# Nanobody edits at the interface with an MqsA family antitoxin

The target is a type II toxin-antitoxin system MqsA family antitoxin from Chloroflexota.

Target sequence: MTGKLGKGSRCPLCGGRLEWGTATIPFVLPDTVVLVKEVPAEVCQSCHEPYLTGQAVDHITDLLNRLRGLRAEVLIFSYAQFASTAQPIVAAESP

Starting nanobody (the binder), numbered sequentially: DVQLQASGGGSVQAGGSLRLSCVASQNLSSFVLMGWYRQVPGSQRERVALILNNRINYAGSVEGRFTISRDNAKNSIYLQMNNLKPEDSAVYYCRARNSDDYWGQGTQVTVSS

Folding the sequences together gives this model.
């Protein structure tokens, strides 16, 4: 629910104010590290703890599933590269 | 290979409570994702509650009523389900993921009005 991210939200860890922003989240797997940059999150302005939306969790989970079996030391993605909700470019603006 | 054994399902009247358990055959500290999904016939599995990178996320429909927890000493994760509603009826599956993705066999939860 987007309304839950409104003003006055408080960090459950430290009580600081939460603000909408982004975070870089590393996922350390046994044979690879996956860094996802610019993940939408409410971020505590005091302790910097990020709180991901359910949609972001779902998109990241799908990404990790698509990476099954891939042999790489480190993979880096921007969230928008794989999120299915990215705004499409309006066709009327095409040259 | 990792084995996940889910239990704790059953029938309960609306407003009641159930506690689901999922026991892993190995230590949970290596898993980046663990938690609970549910599925009704004819629908896709949906996220209920996850611990992803040590951070908890709930589906909006269960927030405030369900609590996920883990006990690393027992290699277990739990789902405490309070104030159950008929729409919570589903097969509940536990999941754990590192480089590989593991699912439990499921446990049926039935909530009657």
């Amino acid at each position: 629910m987007t309304g839950k991210l409104g003003k006055g939200s408080r960090c459950p860890l430290c009580g600081g104010r939460l603000e909408w922003g982004t975070a870089t989240i590393p996922f350390v797997l046994p044979d690879t590290v996956v860094l996802v940059k610019e993940v939408p999150a409410e971020v505590c302005q005091s302790c910097h703890e990020p709180y991901l939306t359910g949609q972001a969790v779902d998109h990241i989970t799908d990404l990790l599933n698509r990476l099954r079996g891939l042999r790489a030391e480190v993979l880096i993605f921007s969230y928008a590269q794989f999120a299915s909700t990215a705004q499409p470019i309006v066709a009327a603006e095409s040259p | 290979d990792v084995q996940l054994q889910a239990s704790g399902g059953g029938s309960v009247q609306a407003g009641g409570s159930l506690r689901l358990s999922c026991v892993a055959s190995q230590n949970l500290s290596s898993f980046v994702l663990m938690g609970w999904y549910r599925q009704v016939p004819g629908s896709q599995r949906e996220r209920v509650a996850l611990i992803l990178n040590n951070r908890i996320n709930y589906a909006g429909s269960v927030e405030g009523r369900f609590t996920i927890s883990r006990d690393n000493a027992k290699n277990s994760i739990y789902l405490q389900m309070n104030n159950l509603k008929p729409e919570d009826s589903a097969v509940y599956y536990c999941r754990a993921r590192n480089s590989d993705d593991y699912w439990g066999q499921g446990t049926q939860v039935t909530v009657s009005s």

All structures and binding outcomes described here are computed predictions, not measurements.

## The CDR loops and the target's nonpolar surface

With D100G, the predicted interface is worse than that of the baseline, the best design so far. Binder Asp100 in CDR3 has no stable target contact, yet the glycine mutant cannot be placed reliably. The contacts do not explain this.

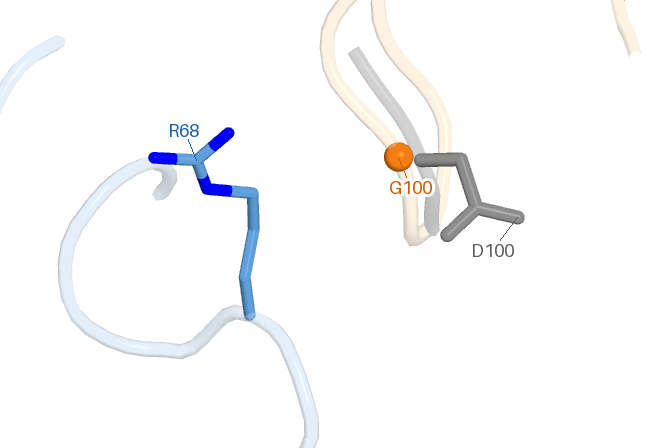
D100G near target Arg68, with the old side chain in gray, the new in orange and target residues in blue. These views use one predicted model apiece and draw its polar contacts as dashes; the discussion ignores those that don't recur across predictions.

With L52G applied, predicted binding is greatly reduced. Binder Leu52 in CDR2 rests against target Phe27 and Val57. Glycine probably leaves this hydrophobic patch uncovered, and no dependable binding mode emerges.

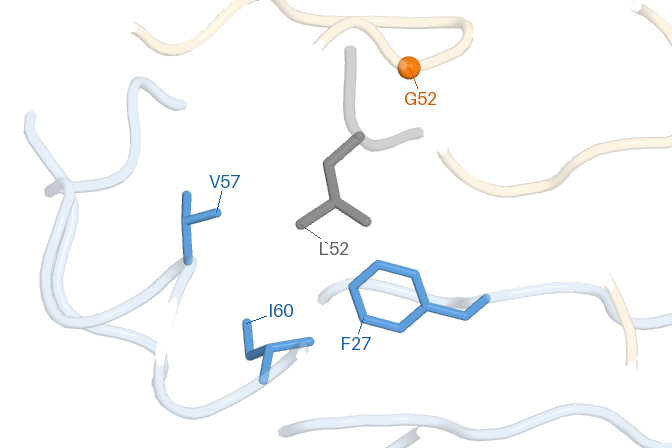
L52G, overlaid on the earlier pose, with target Phe27, Val57 and Ile60.

N57S/S99A yields a much looser predicted binder. Binder Asn57 (CDR2) hydrogen-bonds to the target's Leu52 backbone and touches its Val57, while binder Ser99 (CDR3) meets target Pro30 and hydrogen-bonds to Asp31. The mutant's placement is uncertain, and losing either bond could contribute.

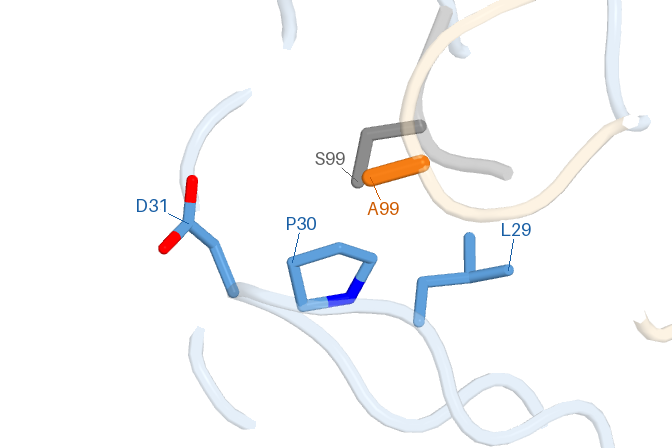
S99A with target Leu29, Pro30 and Asp31.

The model suggests that L50W severely hinders recognition. Binder Leu50 in CDR2 only grazes target Val57 and Thr61. The mutant finds no convincing pose, perhaps because the indole ring needs more room than this gap offers.

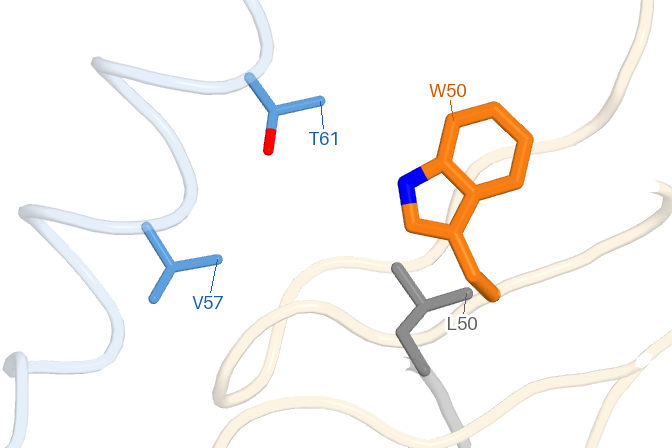
L50W with target Val57 and Thr61.

The predicted interface for V32P is far worse than the baseline's. Binder Val32 in CDR1 lies against target Phe27 and Leu29. Proline restricts the backbone and may distort this hydrophobic contact; the complex is no longer modelled with confidence.

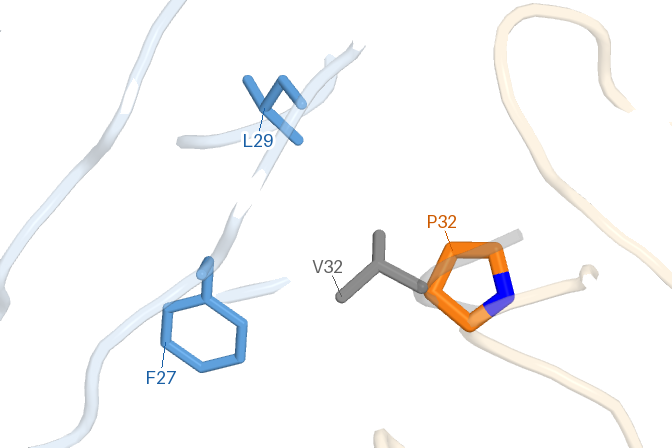
V32P with target Phe27 and Leu29.

With L52E/N98W, binding is expected to fall sharply. A carboxylate replaces the leucine covering target Phe27 and Val57, and a large ring replaces binder Asn98 (CDR3) beside target Pro30. No reliable pose results. Charge should suit the nonpolar patch poorly, but the two effects cannot be separated.

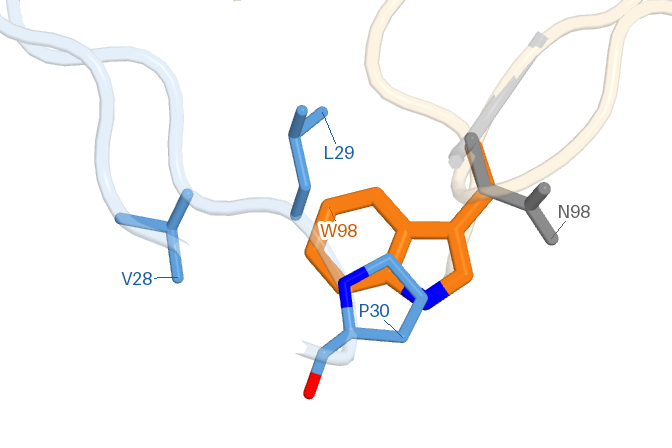
N98W, overlaid on the earlier pose, with target Val28, Leu29 and Pro30.

L50A/L52S also gives a much looser predicted binder, with an uncertain pose. Shortening both leucines presumably strips cover from target Phe27, Val57 and Thr61. This agrees with L52G, although it does not isolate either edit.

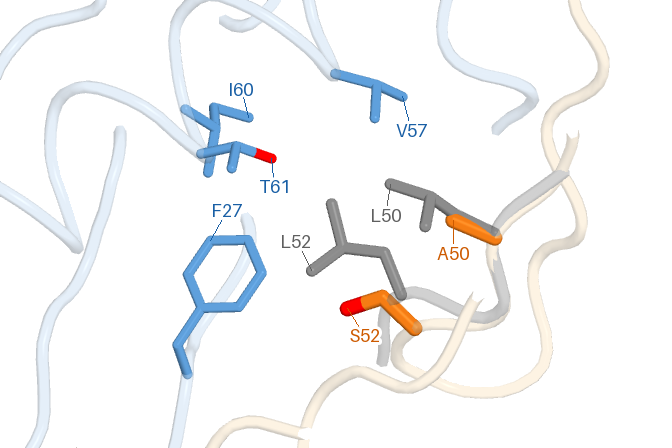
L50A/L52S, overlaid on the earlier pose, with target Phe27, Val57, Ile60 and Thr61.

## CDR3 at the target helix and the polar contacts of CDR2

The model suggests that R97F greatly enhances recognition. Binder Arg97 in CDR3 touches target Leu64 and hydrogen-bonds to its backbone and to Asn65, but sits near the like-charged target Arg68. Phenylalanine packs against all three residues. Relief of repulsion plausibly outweighs the lost hydrogen bonds, which include one from binder Arg95 to target Asn65. R97F enters the baseline.

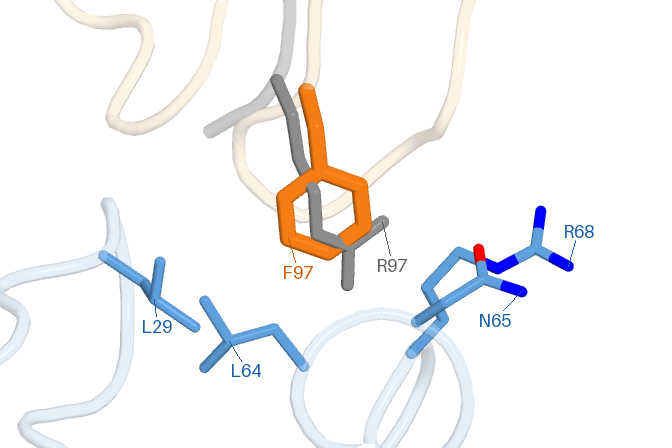
R97F with target Leu29, Leu64, Asn65 and Arg68.

For N57D/N98L, the predicted interface is far worse. Binder Asp57 and Leu98 keep the contacts with target Val57 and Pro30, respectively. However, aspartate cannot donate a hydrogen bond to the target's Leu52 backbone, and binder framework residue Arg47 loses its bond to the target's Gly54 backbone. These losses may explain the decline, though N98L could contribute.

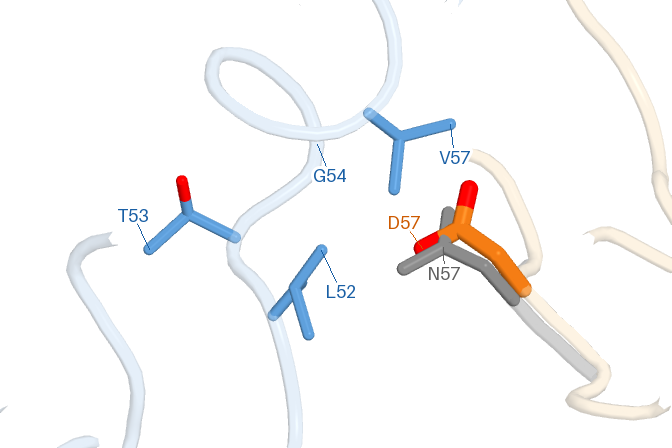
N57D with target Leu52, Thr53, Gly54 and Val57.

With N98F/D100Y, predicted binding is reduced. Binder Phe98 still meets target Pro30, and Tyr100, like the aspartate it replaces, only brushes target Arg68. The rings gain no new partners, while binder Val32 loses target Phe27, suggesting that added CDR3 bulk disturbs CDR1 packing.

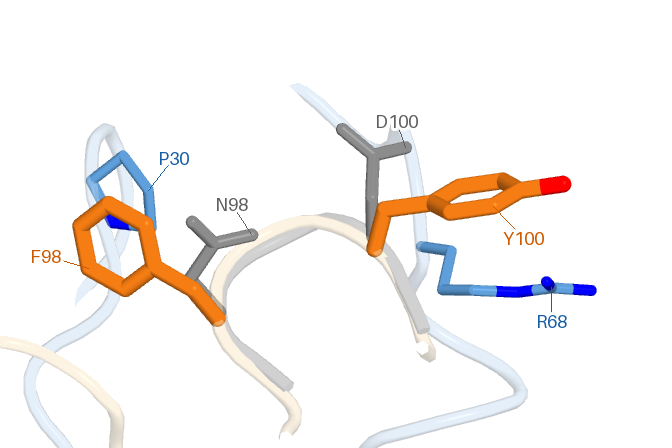
N98F/D100Y with target Pro30 and Arg68.

N57F yields a looser predicted binder. The ring lies against target Leu52 and Val57 but cannot make the asparagine's hydrogen bond to the Leu52 backbone. This single edit suggests that the bond is worth more than extra nonpolar contact.

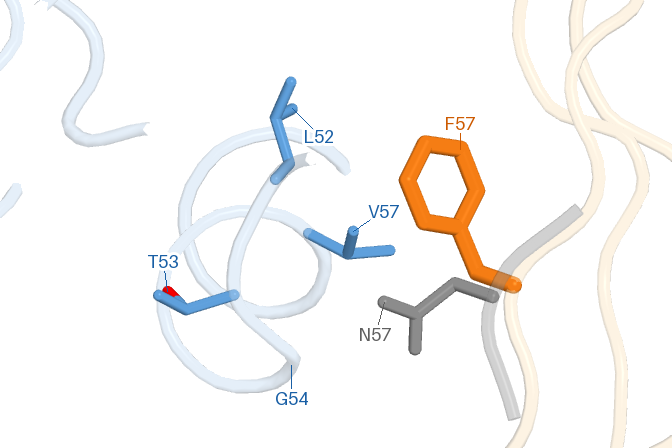
N57F with target Leu52, Thr53, Gly54 and Val57.

In the model, R55K enhances recognition. Binder Arg55 in CDR2 forms a salt bridge with target Glu49 and touches Pro50. Lysine keeps both contacts, adding a hydrogen bond to the target's Pro50 backbone and packing against Tyr51. Its slimmer tip may fit this strand better. R55K joins R97F in the baseline.

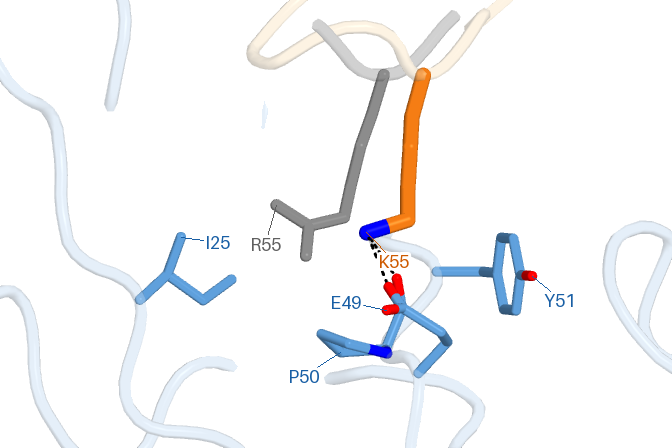
R55K with target Ile25, Glu49, Pro50 and Tyr51.

## CDR1 and CDR3 around target Leu29 and Arg68

The predicted interface for V32G/F97M is far worse. Binder Gly32 gives up the packing on target Phe27 and Leu29, while Met97 keeps target Leu64 and Asn65 but loses Arg68. The uncovered hydrophobic pair is a plausible cause, although neither edit is tested alone.

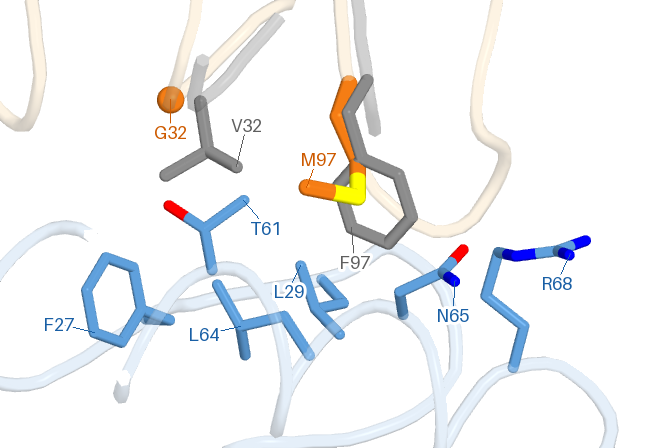
V32G/F97M with target Phe27, Leu29, Leu64, Asn65 and Arg68.

With F97S, predicted binding is roughly maintained, and the baseline keeps phenylalanine. Serine makes no lasting contact in place of the ring's packing on target Leu64, Asn65 and Arg68, and binder Asp101 also loses Arg68. The earlier gain from R97F therefore probably owes more to removing arginine than to adding a ring.

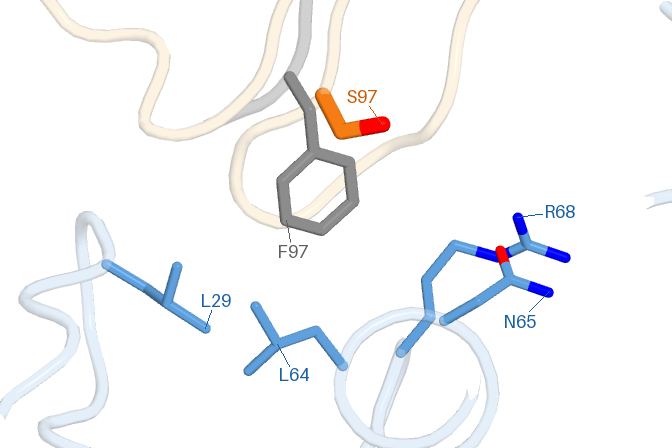
F97S with target Leu29, Leu64, Asn65 and Arg68.

D101E yields a predicted binder about equivalent to the baseline and is not retained. Binder Asp101 in CDR3 rests against target Arg68, and the longer glutamate forms a salt bridge with it. Binder Ser99 loses target Pro30, however, which may cancel the benefit.

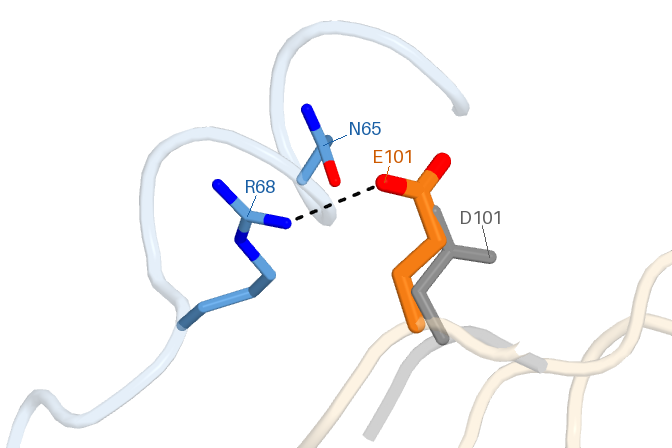
D101E with target Asn65 and Arg68.

The model suggests that R95T/S99Y hinders recognition. Binder Arg95 in CDR3 skims target Thr61 and Asn65, whereas threonine makes no stable contact. Binder Tyr99 trades target Pro30 for Leu29, Thr32 and Leu70, hydrogen-bonding to the Leu70 backbone. Binder Asp101 switches from packing to a salt bridge with target Arg68. These largely favorable-looking changes leave the decline unexplained.

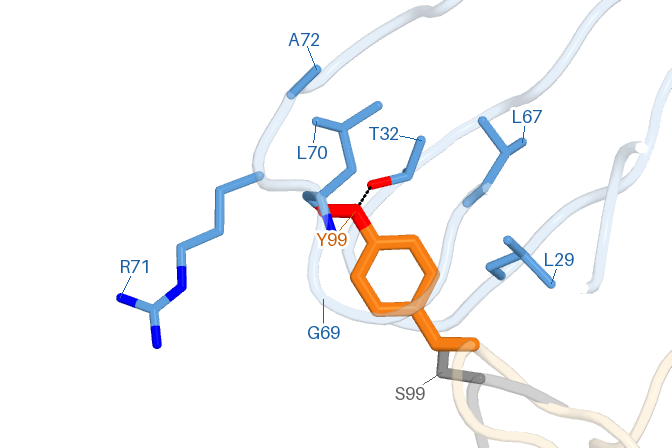
S99Y with target Leu29, Thr32, Gly69 and Leu70.

For V32I/F97I, the predicted interface is better. Binder Ile32 keeps target Phe27 and Leu29, perhaps filling the site more fully, while Ile97 retains only target Leu64. Binder Ser99 exchanges target Pro30 for a backbone-to-backbone hydrogen bond with Gly69, and binder Asp101 leaves target Arg68 to hydrogen-bond with Asn65. Binder framework residue Gln44 also reaches target Val90. The gain may reflect this rearrangement and cannot be assigned to one edit. Both enter the baseline.

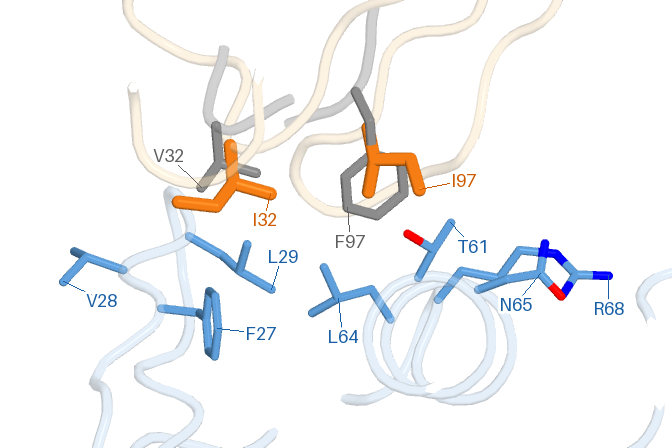
V32I/F97I with target Phe27, Leu29, Leu64, Asn65 and Arg68.

With D100Y/D101H, binding is expected to weaken. Binder Tyr100 contacts target Gly69, whereas the aspartate only grazed Arg68, and His101 preserves the hydrogen bond and packing with target Asn65. Binder Gln44 and Ile97 lose target Val90 and Leu64, respectively. Removing two negative charges near target Arg68 may also be costly.

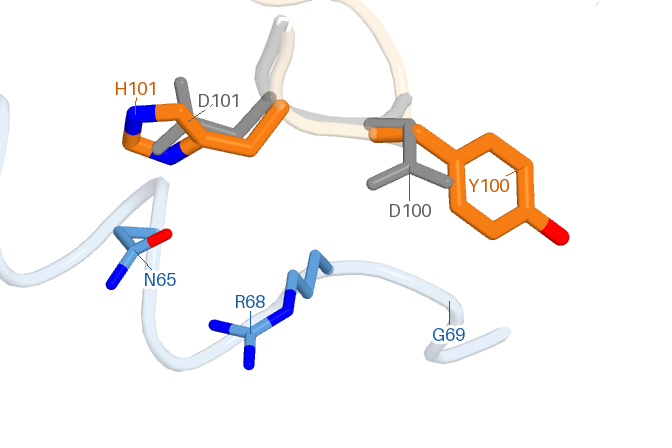
D100Y/D101H with target Asn65, Arg68 and Gly69.

## CDR2 against target Val57 and Thr61

L50F gives a much looser predicted binder. Where leucine lightly touches target Val57 and Thr61, the ring presses against Val57 and the pose shifts. Binder Leu33, Gln44 and Leu52 lose target Thr61, Val90 and Val57, respectively. As with tryptophan, the extra bulk appears to crowd the interface.

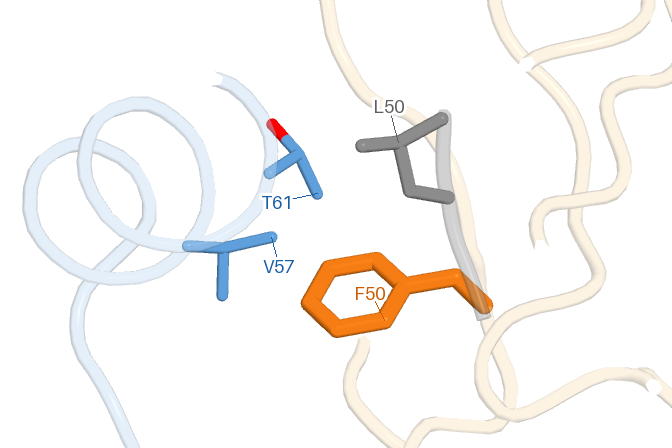
L50F with target Val57 and Thr61.

## The whole interface

The best design carries V32I/R55K/R97I relative to the start. Its predicted binding is far better, and its interface is modelled with confidence.

Final sequence: DVQLQASGGGSVQAGGSLRLSCVASQNLSSFILMGWYRQVPGSQRERVALILNNKINYAGSVEGRFTISRDNAKNSIYLQMNNLKPEDSAVYYCRAINSDDYWGQGTQVTVSS

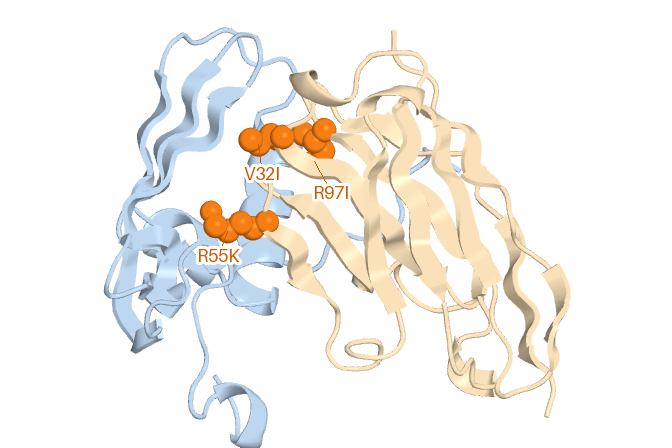
The final complex, with the target in pale blue, the binder in pale orange and side chains that differ from the start as orange spheres.

The predictions favor aliphatic cover for the target's Phe27, Leu29 and Val57, supplied by isoleucine or valine at binder position 32 and leucine at 52. Binder Leu50 is best left beside them, since aromatic replacements fare much worse.

Around this patch, they favor a hydrogen-bond donor such as binder Asn57 for the target's Leu52 backbone, and lysine at binder 55 for target Glu49 and Tyr51. Other contacts persist without being edited: binder Arg47 with target Gly54 and Asp58, binder Asn53 with target Pro26 and Phe27, and binder Leu33 with target Thr61.

Near target Leu64 and Arg68, the preference is for an uncharged residue at binder 97, which need not be large. Binder Asp100 and an acidic residue at 101 appear worth keeping.

The predictions disfavor arginine at binder 97, proline at 32, small or charged residues at 52, and aromatic rings at 50 or 57. Glycine at 32 and bulky residues at 98 to 100 also accompany losses, though only in combined edits.